# A minibinder against the transcriptional repressor NrdR

The binder covered a mostly helical surface of NrdR, a transcriptional repressor from bacterial candidate phyla. Hydrophobic patches lay among charged side chains there, bordered by loops and strands. The binder had 69 residues and met this surface with an N-terminal loop, two helices and the loop joining them.

Target sequence: MKCPFCCNEETKVVDKRDNKEDSSIRRRRECLKCNKRFTTYERIEKADLSIEKKDGSLERFDTEKILKGIKKAVDDEKIPEEEIEEFIEEVERYVFNKDDIVKSEEIGLMVLDWLKTKDSLAYIRFASVYKDFKNLDEIVDEIKDIQKI

Starting binder sequence: SKAEYFSIKQLRELIAILEAFRNILPNLKDLMDFFGYKDPEKDAKRYQRAHDDLIAMAKSFLEEKIANQ

Folding the sequences together gives this model.
């Protein structure tokens, strides 16, 4: 690891701590030339996973986009942020373990199924965007499906 | 339309749901981008206008049902 102060390439680790929140390792380092100390973080490189969008184009899998979308859909119906983060980790595992490229449509269905168990109003909000509802009958059908009367 | 056969109570609930969506629709452009909409900002505005039309239609059914009560 190159020292950021003098560019000497020989440094030593003087302290190491695991950060469970983001699965990283925090290391306090000391330059063997100038004796200044600095901190580095070591994380598993998130694989350059791609998803296939509706138009056939490929995009880098980005869980922050999914997180933002969920948070906006549940604005009036509060789901604890920790539960959302746990679901995002489940989506990451699904995409990481899939043999074939994952379609954004598959992830959209995972979000819908999850929301259906958490908050039916948030589910309908998300479904209206995901399914691109254009008439009242489509919304009515979705409400009836949730109520299962 | 199936909404035409809803009760007054069901129509009021439907309208409340649709009006709640109206407040968050402009904030959904990131989700539309995720699903592959070509122009998420333009598409979110188009969706909002279409949604306002749905609200107006549901309110029209409600008014008609109240008048026939």
């Amino acid at each position: 690891m190159k020292c950021p102060f003098c560019c000497n390439e020989e440094t030593k680790v003087v302290d190491k701590r695991d950060n469970k929140e983001d699965s990283s390792i925090r290391r306090r380092r000391e330059c063997l030339k100038c004796n200044k100390r600095f901190t580095t973080y070591e994380r598993i490189e998130k694989a350059d996973l791609s998803i296939e969008k509706k138009d056939g184009s490929l995009e880098r899998f980005d869980t922050e986009k999914i997180l933002k979308g969920i948070k906006k859909a549940v604005d009036d119906e509060k789901i604890p942020e920790e539960e959302i983060e746990e679901f995002i980790e489940e989506v990451e595992r699904y995409v990481f373990n899939k043999d074939d490229i994952v379609k954004s449509e598959e992830i959209g269905l995972m979000v819908l199924d999850w929301l259906k168990t958490k908050d039916s109003l948030a589910y309908i909000r998300f479904a209206s965007v995901y399914k691109d509802f254009k008439n009242l009958d489509e919304i009515v059908d979705e409400i009836k499906d949730i109520q299962k009367i | 339309s199936k909404a035409e056969y809803f009760s007054i109570k069901q129509l009021r609930e439907l309208i409340a749901i649709l009006e709640a969506f109206r407040n968050i629709l402009p904030n959904l452009k990131d989700l539309m981008d995720f699903f592959g909409y070509k122009d998420p900002e333009k598409d979110a505005k188009r969706y909002q206008r279409a949604h306002d039309d749905l609200i107006a239609m549901a309110k029209s059914f409600l008014e008609e049902k109240i008048a026939n009560q």

Every structure and every verdict on binding came from computational prediction, not measurement.

## The N-terminal loop and the two helices

Variant 1 changed K to F at position 2, in the binder's N-terminal loop, and predicted affinity fell. The lysine had formed a salt bridge with target D141 and rested against target D137, with a backbone hydrogen bond to it. The mutant could not be placed reliably on the target, so its contacts were unknown, but losing a positive charge beside two aspartates was a plausible cost.

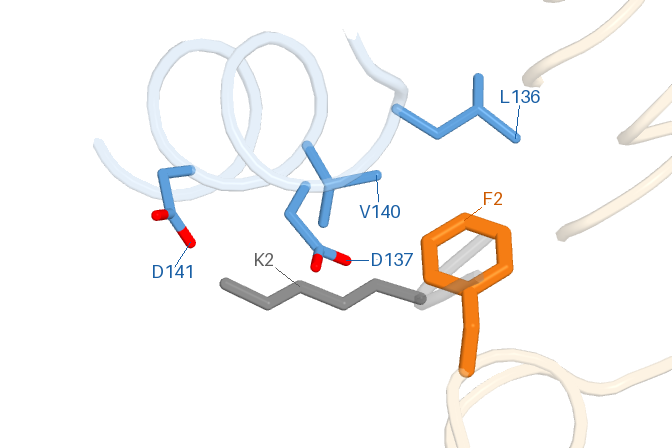
K to F at position 2, with the old side chain in gray, the new one in orange and target L136, D137, V140 and D141 in blue. Only one of the repeated predictions is pictured each time, with dashes for its possible hydrogen bonds; only those that persist from model to model count as bonds in the text.

Variant 2 combined L to M at position 31, in helix 1, with L to F at position 54, in helix 2. Predicted affinity rose sharply, and both mutations were carried forward. F54 kept the leucine's contacts with target N135 and L136 and added K134 and I139, suggesting that the larger ring filled this patch better. M31 stayed against target F126 and V129 but lost G69. The pairing left each mutation's share unresolved.

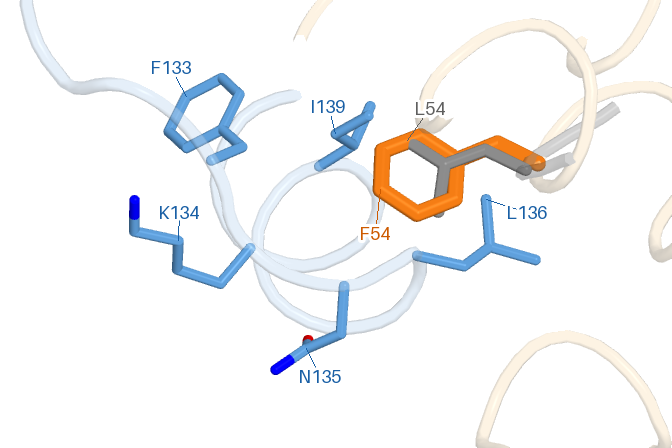
L to F at position 54, beside target K134, N135, L136 and I139.

Variant 3, M to F at position 31 with F to Y at position 35, was predicted to be neutral and was not kept. F31 met the same target F126 and V129 as the methionine had. At the end of helix 1, Y35 gave up those two residues, lay against target K54, S104 and E105, and hydrogen bonded to S104 and the Y130 backbone. New polar contacts may have offset lost hydrophobic ones.

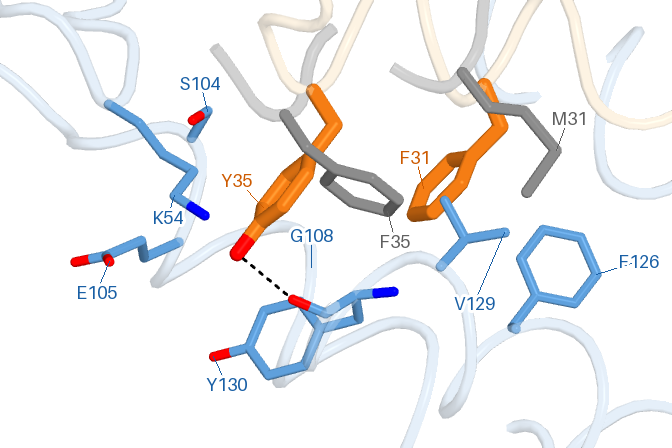
F to Y at position 35 and M to F at position 31, with target K54, S104, F126, V129 and Y130.

In variant 4, Y to M at position 47 was predicted to be beneficial, giving a new best design so far. The helix 2 tyrosine had touched target S128 and V129 and hydrogen bonded to S128, whereas methionine lay against target D132. Binder F21 also reached target V129, and binder N27 gained a backbone hydrogen bond to target K72. The flexible side chain may have let its neighbors settle, since its own contacts did not explain the gain.

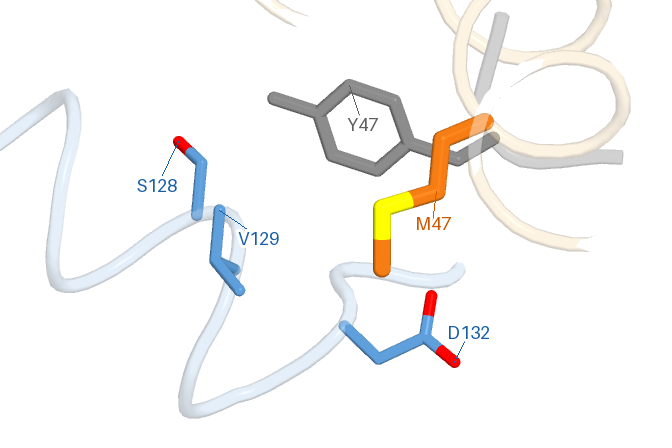
Y to M at position 47, near target S128, V129 and D132.

Variant 5 paired K to N at position 2 with F to Y at position 35, and predicted affinity dropped. N2 held on to target D137 but had no charge to pair with D141. Y35 made backbone hydrogen bonds to target K54 and S104 while leaving G108 and F126. Because Y35 had already appeared in a neutral variant, the missing salt bridge seemed the likelier cause.

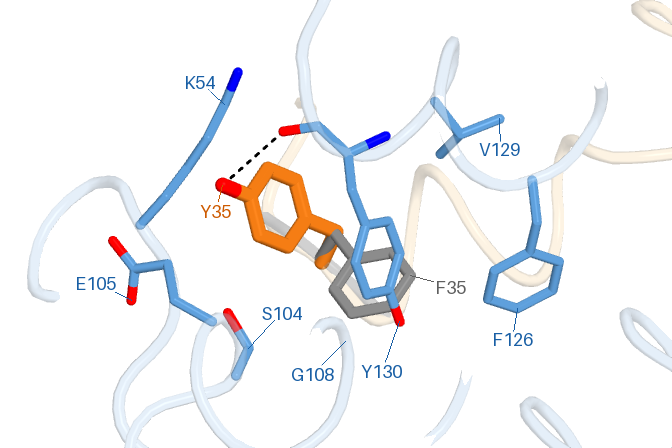
F to Y at position 35, among target K54, S104, G108, F126 and Y130.

## Hydrophobic patches and their charged edges

Variant 6 carried F to Y at position 6 and M to A at position 31, a combination predicted to be deleterious. In the N-terminal loop, Y6 retained target V140 but lost K144 and I149. A31 reached only target F126, where methionine had also met G69 and V129. Both sites lost packing, and alanine was probably too short to cover its patch.

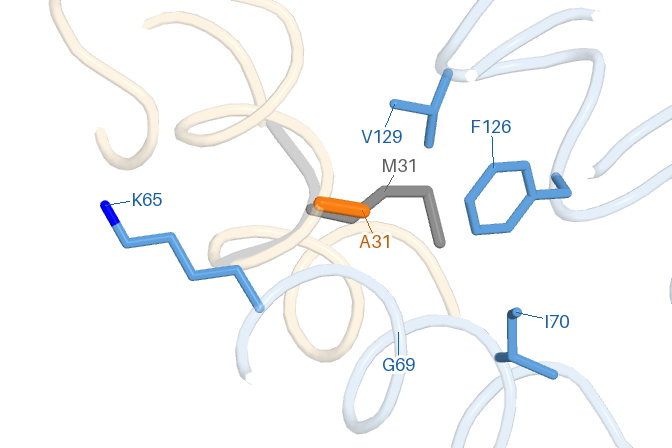
M to A at position 31, facing target G69, F126 and V129.

With Q to M at position 10 and F to M at position 54, variant 7 showed a steep fall in predicted affinity. The helix 1 glutamine had rested on target I149, while M10 found no lasting partner. M54 kept target N135, L136 and I139 but lost K134, and binder K2 lost its salt bridge to target D141. Removing the broad ring may have loosened the fit, though neither mutation was tested alone.

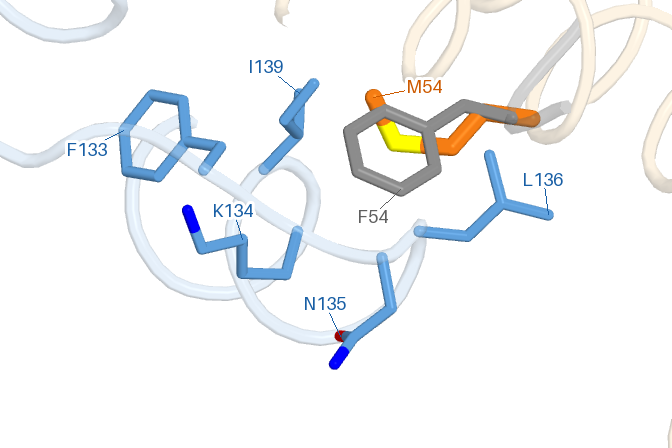
F to M at position 54, beside target K134, N135, L136 and I139.

Variant 8 introduced K to M at position 2 and N to F at position 27, and was predicted to be strongly deleterious. Methionine resembles lysine in shape but is uncharged, and it preserved the contacts with target D137 without the salt bridge to D141. In helix 1, F27 still touched target K72, but the backbone hydrogen bond was gone. Either polar loss could have contributed.

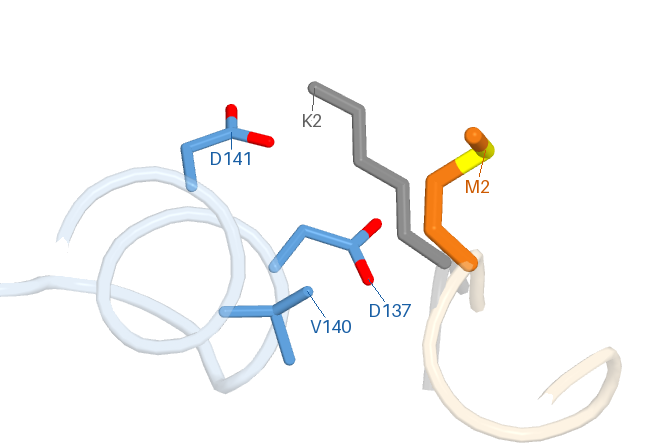
K to M at position 2, near target D137, V140 and D141.

Variant 9 changed F to I at position 34 and R to M at position 46, which lowered predicted affinity. Near the end of helix 1, F34 had spanned target I51, K65, I66 and I107, whereas the shorter isoleucine reached only K65 and I66. In helix 2, M46 made no consistent contact, forfeiting the arginine's salt bridge to target D132 while removing a positive charge near target K134.

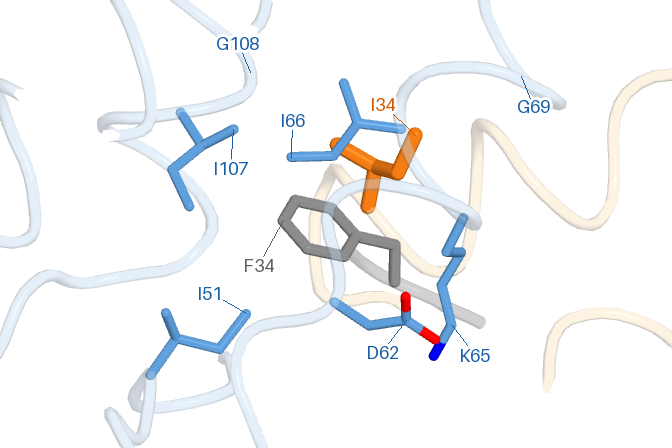
F to I at position 34, with target I51, K65, I66 and I107.

Variant 10 repeated F to I at position 34, now with R to D at position 46, and predicted affinity again fell below the best design so far. I34 once more missed target I51 and I107, and D46 had no stable partner. The results suggested that the ring's reach mattered, but both variants also lacked the salt bridge to target D132.

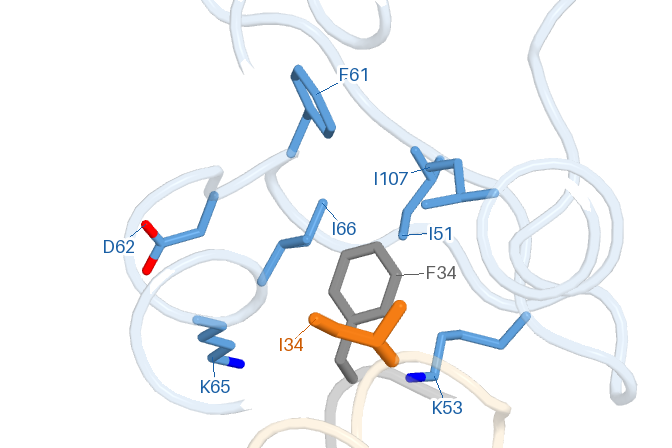
F to I at position 34, amid target I51, F61, K65, I66 and I107.

Variant 11, K to R at position 2, left predicted affinity essentially unchanged, so lysine stayed. Arginine preserved both the backbone hydrogen bond to target D137 and the salt bridge to D141. Set beside the variants with phenylalanine, asparagine and methionine here, this pointed to positive charge as the useful property.

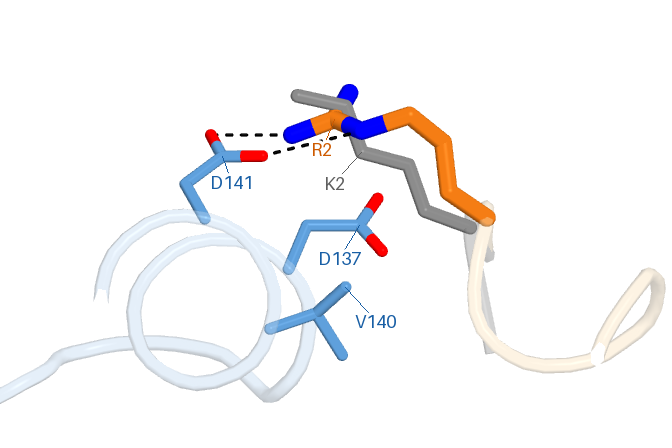
K to R at position 2, near target D137, V140 and D141.

## Helix 1 and the connecting loop

Variant 12 joined A to D at position 20 with M to L at position 31. Predicted affinity rose, and this became the best design so far. The helix 1 alanine had only grazed target R125, while aspartate formed a salt bridge with it. The restored leucine kept target G69 and F126 and exchanged V129 for I66. The new charge pair was a plausible source of the gain, although the leucine could also have helped.

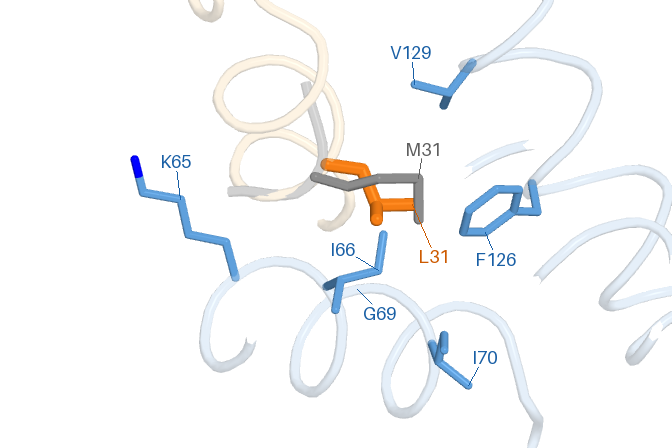
M to L at position 31, facing target I66, G69, F126 and V129.

In variant 13, L to K at position 31 and M to F at position 47 sent predicted affinity sharply down. K31 left target I66 and G69, forming a salt bridge with D76 and a hydrogen bond to the A73 backbone. F47 lay on target S128 and V129, as tyrosine once had. The new polar bonds may not have repaid the cost of a charge in a hydrophobic patch, and the ring may have undone the benefit of binder M47.

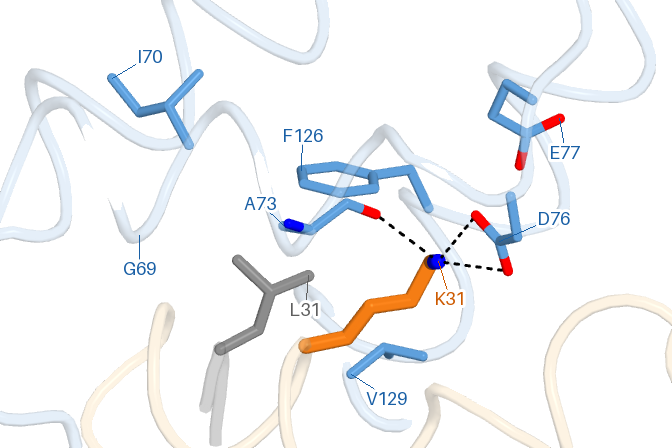
L to K at position 31, with target G69, A73, D76, F126 and V129.

Variant 14 altered two binder loops, with A to L at position 3 and G to E at position 36. It was predicted to be neutral and was set aside. L3 touched target L136 just as alanine had. Glycine had only brushed the target, while E36 lay against target K53 and K54 and hydrogen bonded to S104 and the K54 backbone. Hydrogen bonds lost from binder S1 and D33 may have cancelled these gains.

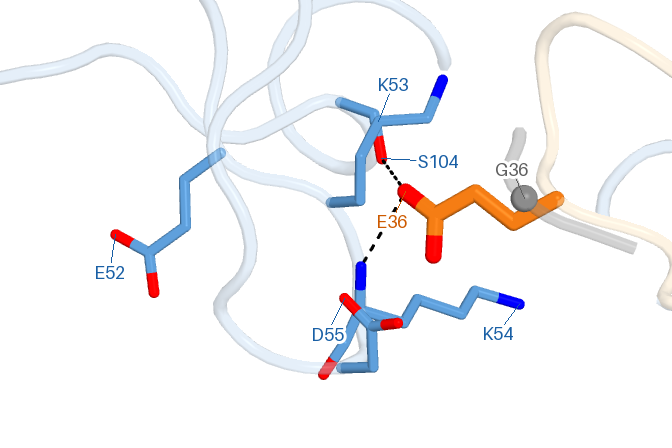
G to E at position 36, beside target K53, K54, D55 and S104.

For variant 15, D to W at position 33, predicted affinity held level, and the aspartate was retained. Tryptophan kept the backbone hydrogen bond to target K53 and the packing against K65. It gave up salt bridges to both lysines but also removed a negative charge near target E59, so the effects may have balanced.

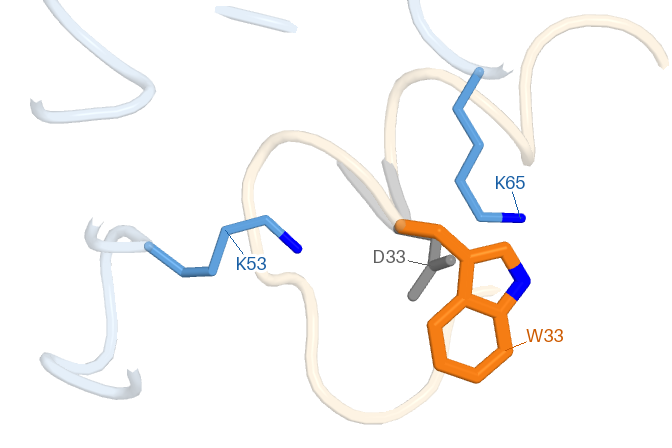
D to W at position 33, next to target K53 and K65.

Variant 16 combined Q to L at position 10 with L to E at position 31 and was predicted to be deleterious. L10 lost target I149 and only skimmed V140, I143 and K144. E31 formed a salt bridge with target K72 but left I66 and F126. As with lysine here, a charge pair seemed a poor exchange for hydrophobic packing, although position 10 could have shared the blame.

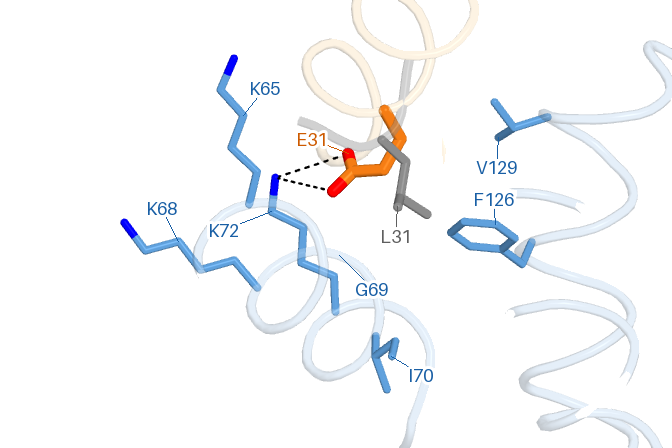
L to E at position 31, with target G69, K72, F126 and V129.

## The interface as a whole

Variant 12 was the best design overall, with predicted affinity far above the start. It carried A to D at position 20, Y to M at position 47 and L to F at position 54, while position 31 had returned to leucine.

Final binder sequence: SKAEYFSIKQLRELIAILEDFRNILPNLKDLMDFFGYKDPEKDAKRMQRAHDDFIAMAKSFLEEKIANQ

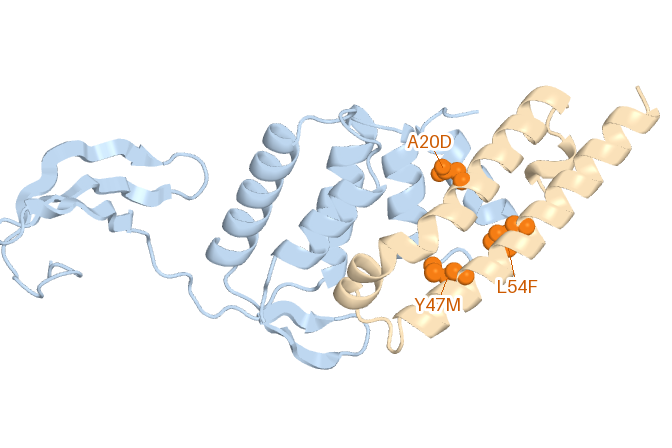
The final complex, with the target in pale blue, the binder in pale orange and side chains that differ from the start as orange spheres.

The predictions favored a hydrophobic binding face with complementary charges around it. On the binder, that meant leucine, methionine or phenylalanine at position 31 against target F126, phenylalanine at 34 reaching target I51 and I107, and phenylalanine at 54 over target L136 and I139. Methionine was preferred to tyrosine at 47. The favored charges were lysine or arginine at 2 for target D141, aspartate at 20 for target R125, and possibly arginine at 46 for target D132.

The predictions disfavored an uncharged residue at binder position 2, a tiny or charged one at 31, smaller side chains at 34 and 54, and hydrophobic replacements for glutamine at 10. Only the preferences at 2 and 47 rested on single mutations, and the rest were inferred from pairs. Positions 33 and 36 appeared more tolerant, and added polar contacts offered no predicted advantage where they displaced hydrophobic packing at 31 or 35.